User: The target is a DUF2716 domain-containing protein from Lentzea.

Target sequence: MLPAIRPVGEAEYRDLLERFKQRFEFNASMHDFPGITEPADSVTWSNLLDAADEAAPAVRRALKACVQPGELIFFADPYHLGSAADLHRVDGPGQPRWLQSAIPDGDYAINTPYDLRFGTFGHPWEDSLCAWGEDLLAEVSDELDALMPRLRTGGKKN

Starting nanobody, numbered sequentially along the chain: EVQLVESGGGLVEAGGSLRLSCVASGLTRRLLVMAWFRQVPGQEREFVSHIGYLGLKIYYADSVKGRFTISRDNAKNAMYLQMNELKPDDTAVYYCAAGYGLNGPYDRPSSYAFWGQGTQVTVSS

Backbone model:
Amino acid sequence: MLPAIRPVGEAEYRDLLERFKQRFEFNASMHDFPGITEPADSVTWSNLLDAADEAAPAVRRALKACVQPGELIFFADPYHLGSAADLHRVDGPGQPRWLQSAIPDGDYAINTPYDLRFGTFGHPWEDSLCAWGEDLLAEVSDELDALMPRLRTGGKKN
Amino acid sequence: EVQLVESGGGLVEAGGSLRLSCVASGLTRRLLVMAWFRQVPGQEREFVSHIGYLGLKIYYADSVKGRFTISRDNAKNAMYLQMNELKPDDTAVYYCAAGYGLNGPYDRPSSYAFWGQGTQVTVSS
Repeated sequence: MLPAIRPVGEAEYRDLLERFKQRFEFNASMHDFPGITEPADSVTWSNLLDAADEAAPAVRRALKACVQPGELIFFADPYHLGSAADLHRVDGPGQPRWLQSAIPDGDYAINTPYDLRFGTFGHPWEDSLCAWGEDLLAEVSDELDALMPRLRTGGKKN
Repeated sequence: EVQLVESGGGLVEAGGSLRLSCVASGLTRRLLVMAWFRQVPGQEREFVSHIGYLGLKIYYADSVKGRFTISRDNAKNAMYLQMNELKPDDTAVYYCAAGYGLNGPYDRPSSYAFWGQGTQVTVSS
């Protein structure tokens, strides 16, 4: 049985990150937010650190609900090779526990299936989490709304 | 202004243990990242360990994995390095590094905005 979590290969990582950068126009900055062009089907919440204990499991559950059985979520950042996980099998019998955070912890965080159809982008300097994709927003928005204020919807300040 | 003060260095025999501490003051924001680096005279600073604010992102240099443990206490704005099974090759000045966020790779000194003055660790054979 294949491990539920595996490292991401260099070519796979480079392809994913290149497509992310092309679509979202990622630009790292300590001052100029949001650091991406947020799509129309997105919501960004702020004050993430204060809600982290409740927000992280909520995001994990929503990501899991949106992937197909066997489909991997890629956990990436702009500086390091990431990992990929089958969220339906992590923590299962004979499988690793999910040690990767579903939210940022001091650095940028990108969580998405390989095709980028939905995902999250965590911004450490803004202390924010952007979720995109209609299915993901349907799964996670009520829970996050109860925990954190919305900063932007579809890239536009609320 | 932000100040980082290390303590806990000293002389110890090979195989011994030390616990380093770093306390931060003058903060206007949370220190989202903290790290330990070490330096032997004539060499560049070497990455030792990194810890995120939530304790979810923790990294170690290969040379210290299994022997060193990083931790932090956010209520005290403090970070710790438990150093076990010390070897003469661990002899160095240990520096506390920190930032309000990470500005680059976690294992590069340039990624951290704030630095302490260092504490000497000497491991005798």

Model: All structures and binding effects here are computed, not measured.

User: Is the G101Y variant predicted to strengthen or weaken binding to the target?

Model: It is predicted to weaken it greatly, so the starting design remains the parent, the best design so far. Gly101 in the binder's CDR3 only grazes target Gly106 and Trp125. Tyrosine rests against target Met30 and Trp125, but neighbouring binder Leu102 loses its backbone hydrogen bond to target Gly106. The added bulk probably displaces the loop.

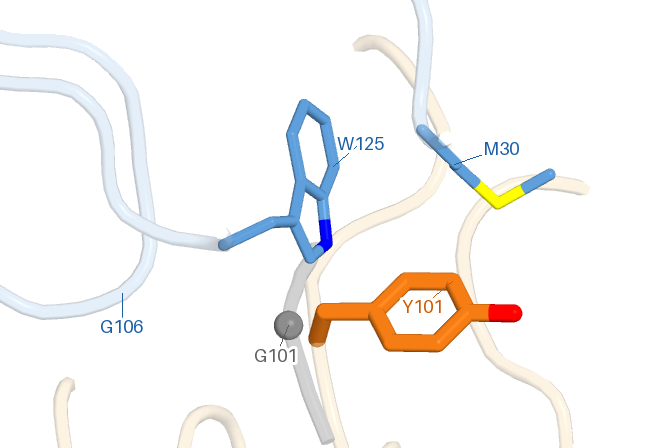
G101Y near target Met30, Gly106 and Trp125, with the old side chain gray, the new one orange and target residues blue. In every panel, a dashed line is a polar contact in that particular model; only those that persist from model to model count as bonds in the text.

User: What happens to binding if we go with L54F?

Model: Predicted binding gets weaker. Leu54 in CDR2 lies against target Leu49, Ala52 and Asp105. Phenylalanine keeps these contacts and reaches target Ile103, but binder Gly55 loses its backbone hydrogen bond to Asp105, and binder Leu56 loses side-chain contact with target Ser101 and Asp105. The ring seems to fit at its neighbours' expense.

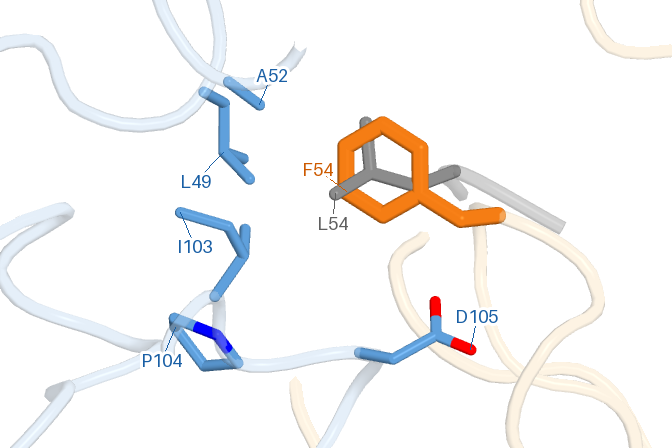
L54F with target Leu49, Ala52, Ile103 and Asp105.

User: How would R29Y/Y106L change the interaction with the target?

Model: It would weaken it sharply, by prediction. In the parent, Arg29 in CDR1 hydrogen-bonds to the backbone of target Trp125, and Tyr106 in CDR3 leans on target His80. The variant cannot be placed reliably, so its contacts are unknown and neither mutation can be singled out.

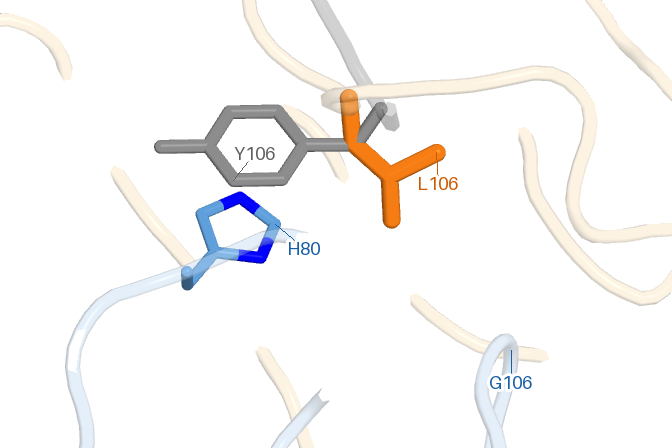
Y106L with target His80 and Gly106.

User: Is L32M predicted to strengthen or weaken binding?

Model: It is predicted to weaken it. Leu32 in CDR1 touches target Pro124, whereas methionine meets target Leu49 and Gly106. Hydrogen bonds appear elsewhere, but binder Leu54 loses target Ala52 and binder Leu56 loses target Ser101. The flexible side chain may unsettle the adjacent CDR2.

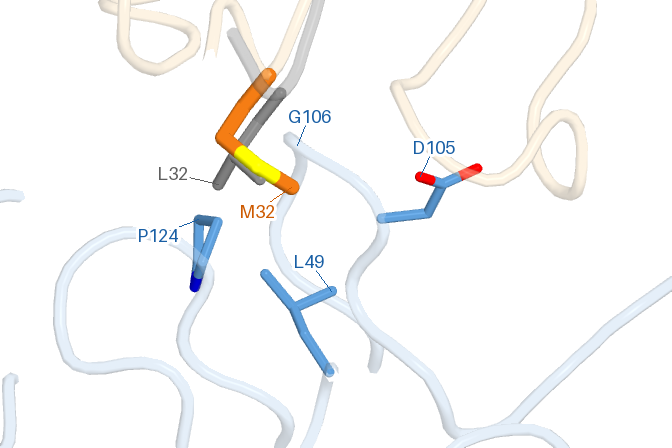
L32M with target Leu49, Gly106 and Pro124.

User: What happens to binding with L54W/L102M?

Model: Predicted binding gets much weaker, and no dependable model of the complex emerges. The mutations replace the CDR2 leucine beside target Leu49 and the CDR3 leucine beside target Asp107. Tryptophan may crowd a site where phenylalanine already fares poorly, though methionine could also contribute.

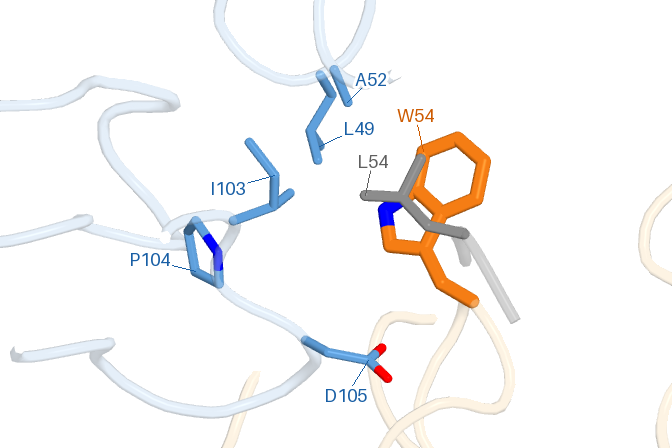
L54W with target Leu49, Ala52, Ile103 and Asp105.

User: How would L102Q change the interaction?

Model: It would be expected to strengthen it, and this variant becomes the parent. Like leucine, Gln102 touches target Asp107 and shares a backbone hydrogen bond with target Gly106. It also reaches target Tyr79, which binder Pro105 gives up. Binder Lys57 gains salt bridges to target Asp77 and Asp107, and binder Tyr53 meets target Leu49. A polar amide plausibly suits this acidic area better than leucine does.

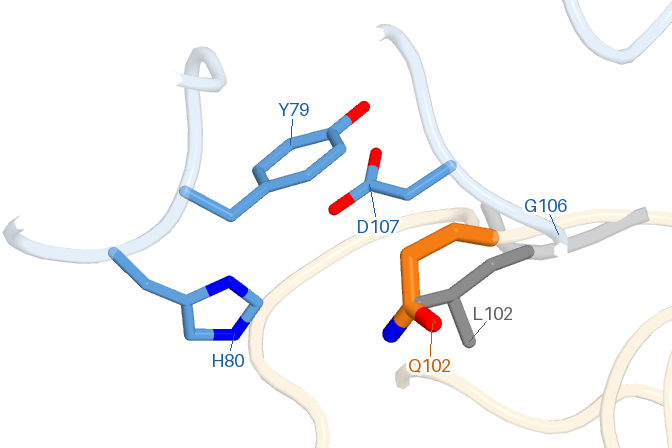
L102Q with target Tyr79, His80, Gly106 and Asp107.

User: Is G104R predicted to strengthen or weaken binding?

Model: It is predicted to weaken it. At this CDR3 position, arginine only brushes target Tyr79, as glycine does. The loop gains backbone hydrogen bonds to target Trp125 and Tyr79, but binder Leu32 loses target Gly106 and Pro124, and binder Tyr53 loses target Leu49. The binder appears to shift, sacrificing nonpolar contact.

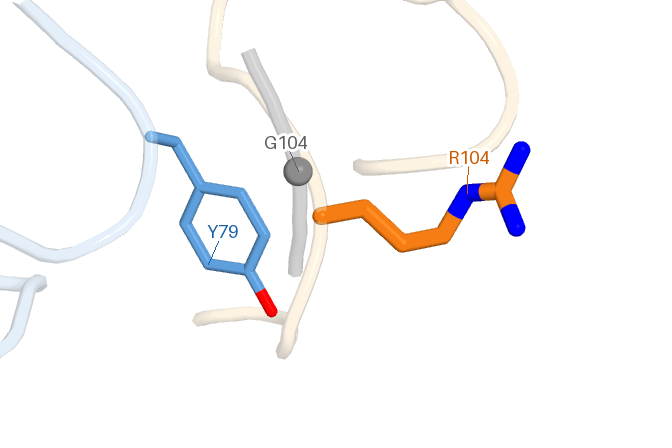
G104R beside target Tyr79.

User: What happens to binding if we go with L32P?

Model: Predicted binding gets far weaker. The parent's Leu32 sits against target Gly106 and Pro124, while the variant has no trustworthy placement. Proline is shorter and restricts the backbone, so it may distort CDR1. Given the methionine result, being nonpolar seems insufficient here.

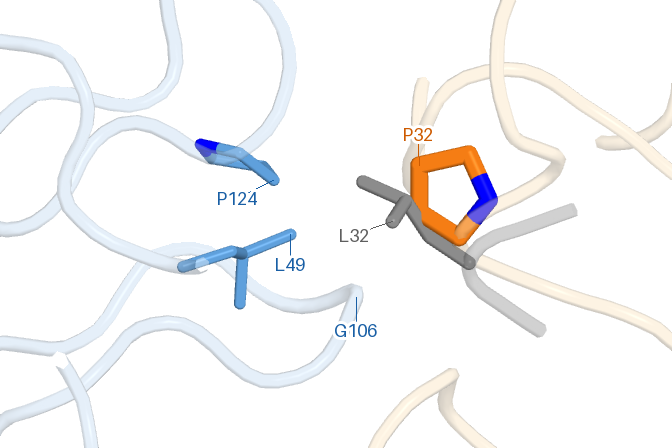
L32P with target Leu49, Gly106 and Pro124.

User: How would Q102R/Y106H change the interaction?

Model: It would strengthen it in the prediction, making this the new parent. Where Gln102 simply touches target Asp107, arginine forms a salt bridge. It also lies against target Trp125 and bonds to the backbone of target Gly106 through its side chain instead of its own backbone. Binder His106 keeps tyrosine's contact with target His80, likewise trading a backbone hydrogen bond for a side-chain one.

Binder Leu32 moves from target Gly106 and Pro124 to Trp125, joined by binder Val33, while binder Lys57 loses its bridge to Asp107. Both new side chains look chemically well matched, but their contributions cannot be separated.

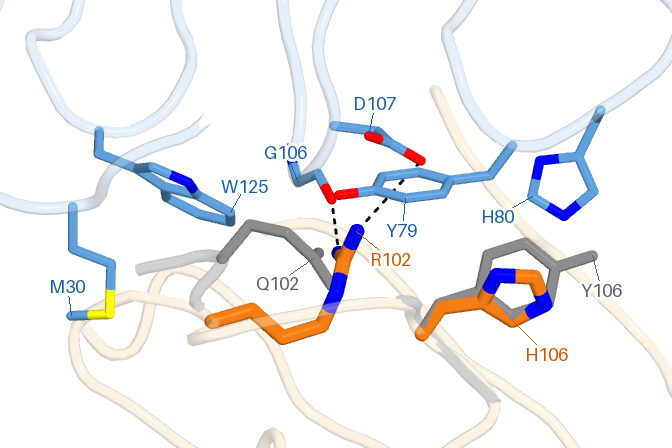
Q102R/Y106H with target Tyr79, His80, Gly106, Asp107 and Trp125, the old binder laid onto the new pose.

User: Is V33F/G52Q predicted to strengthen or weaken binding?

Model: It is predicted to weaken it severely. Val33 in CDR1 nestles against target Gly106 and Trp125, and Gly52 in CDR2 skims target Asp105 and Gly106. The variant yields no reliable arrangement. Both mutations add bulk near the same target loop, so crowding from either is plausible.

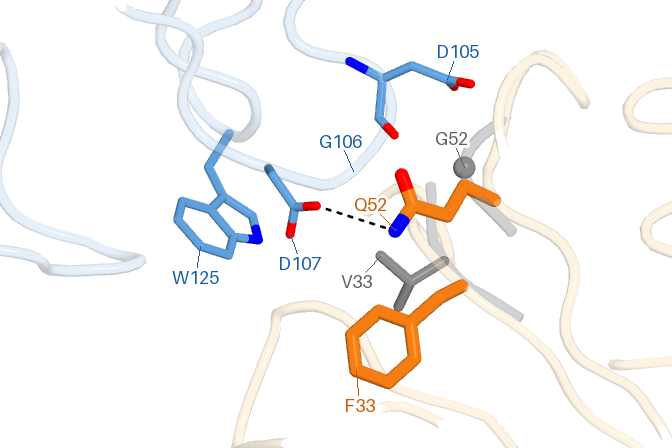
V33F/G52Q with target Asp105, Gly106, Asp107 and Trp125.

User: What happens to binding with L54T?

Model: Predicted binding drops steeply. Threonine adds a side-chain hydrogen bond to target Asp105 but loses leucine's contact with target Leu49. Binder Gly55 also loses its bond to Asp105, and binder Leu32 and Val33 leave target Trp125. With phenylalanine also unfavorable, the site seems to need leucine's shape and nonpolar reach.

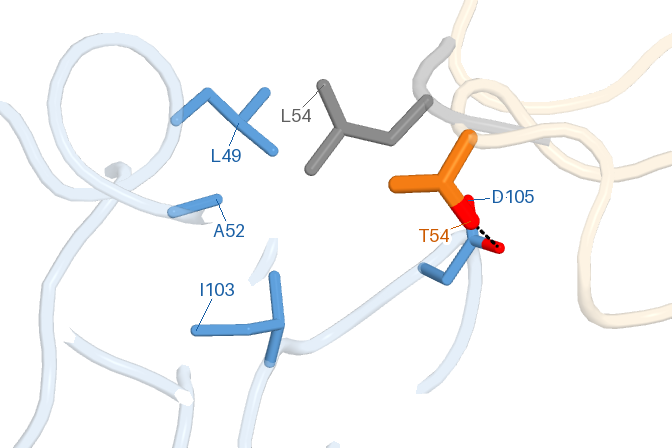
L54T with target Leu49, Ala52, Ile103 and Asp105.

User: How would G55H change the interaction?

Model: It would weaken it, according to the prediction. Histidine keeps this CDR2 position's backbone hydrogen bond to target Asp105, and nothing else changes, so the contacts do not explain the result. The turn may need a backbone shape that glycine adopts more easily.

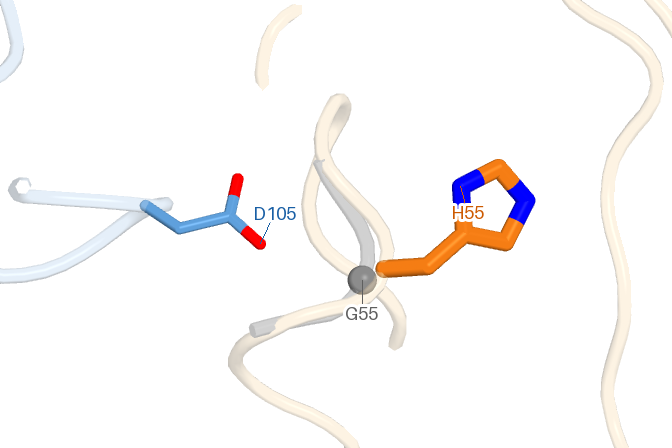
G55H beside target Asp105.

User: Is G101R predicted to strengthen or weaken binding?

Model: It is predicted to weaken it greatly. The parent's Gly101 makes only glancing contact with target Met30 and Trp125, and the variant cannot be positioned with confidence. Arginine and tyrosine differ chemically but are both large, which suggests a lack of room.

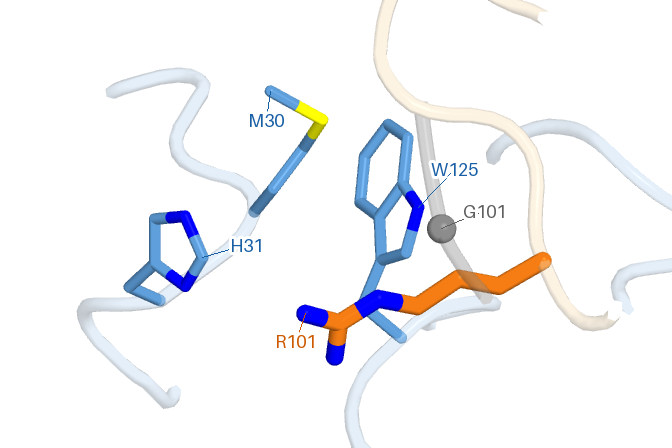
G101R with target Met30, His31 and Trp125.

User: What happens to binding if we go with P105L?

Model: Predicted binding gets much weaker. In this parent, Pro105 in CDR3 touches target Tyr79, and leucine does too. However, binder Arg102 loses its hydrogen bond to target Gly106, and both it and binder Val33 lose target Trp125. Proline's rigidity probably holds the loop in shape.

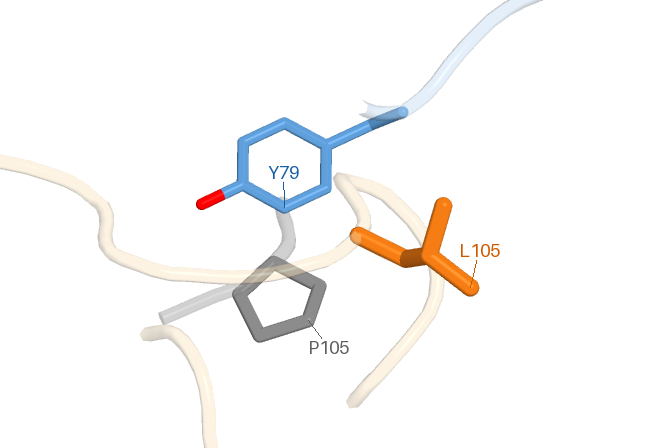
P105L beside target Tyr79.

User: How would G101F/N103I change the interaction?

Model: It would be expected to weaken it substantially. In CDR3, Phe101 presses against target Met30 and Trp125, while Ile103 retains little of asparagine's contact with Met30. Hydrogen bonds from binder Arg102 to target Gly106 and from binder Tyr59 to target Asp107 disappear. This fits the other bulky replacements of Gly101, though N103I may share responsibility.

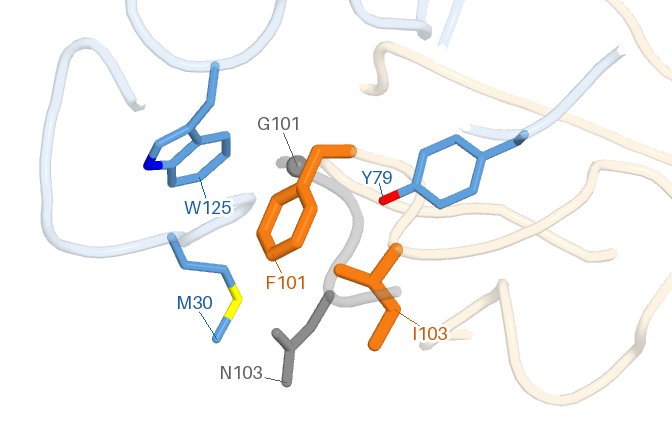
G101F/N103I with target Met30, Tyr79 and Trp125.

User: Is L54E/G104A predicted to strengthen or weaken binding?

Model: It is predicted to weaken it drastically, leaving no credible model of the complex. Glutamate would put a negative charge where binder Leu54 meets nonpolar target Leu49 and acidic Asp105. Alanine may constrain CDR3 near target Tyr79. Either mutation could be responsible.

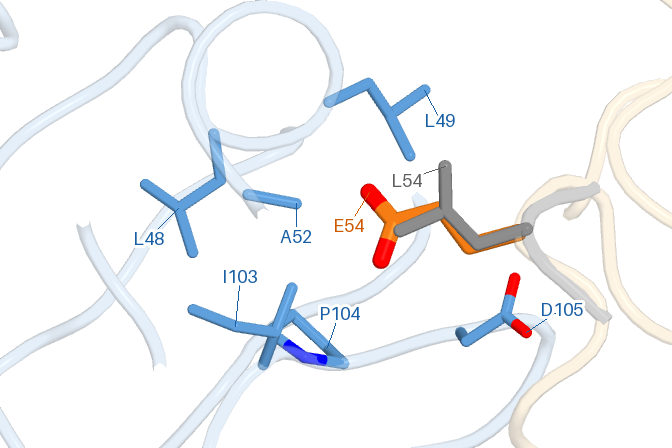
L54E with target Leu49, Ala52, Ile103 and Asp105, the variant laid onto the parent's pose.

User: Which design comes out best, and what does this target want from a binder?

Model: The best design carries L102R/Y106H relative to the start, reached by way of L102Q. It has stronger predicted binding and a confidently modelled interface.

Its sequence: EVQLVESGGGLVEAGGSLRLSCVASGLTRRLLVMAWFRQVPGQEREFVSHIGYLGLKIYYADSVKGRFTISRDNAKNAMYLQMNELKPDDTAVYYCAAGYGRNGPHDRPSSYAFWGQGTQVTVSS

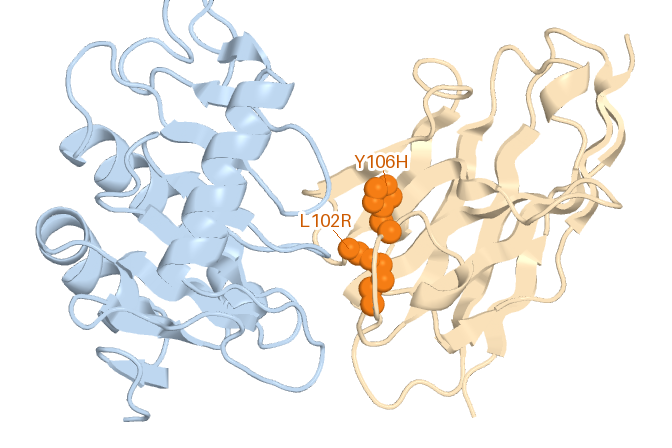
The whole final complex, with the target pale blue, the binder pale orange and side chains that differ from the start as orange spheres.

The predictions favor a binder that grips the target loop from Asp105 to Asp107. The CDR2 backbone from Tyr53 to Lys57 hydrogen-bonds to target Asp105, with leucine preferred at binder position 54 and glycine at 55. Positive side chains meet the acidic residues: binder Arg30 pairs with target Asp50, Lys57 with target Asp77, and Arg102 with target Asp107. Binder position 102 favors a long polar side chain, with the best result from arginine accompanied by His106, which hydrogen-bonds to target His80.

Closely fitting nonpolar contacts complete the interface: binder Leu54 against target Leu49, binder Leu32 and Val33 against target Trp125, and binder Pro105 against target Tyr79. The predictions argue against large side chains at binder Gly101, Gly55 or Gly104, and against the tested replacements of Leu32, Leu54 and Pro105. A new contact is rarely favored when it costs neighbouring residues theirs.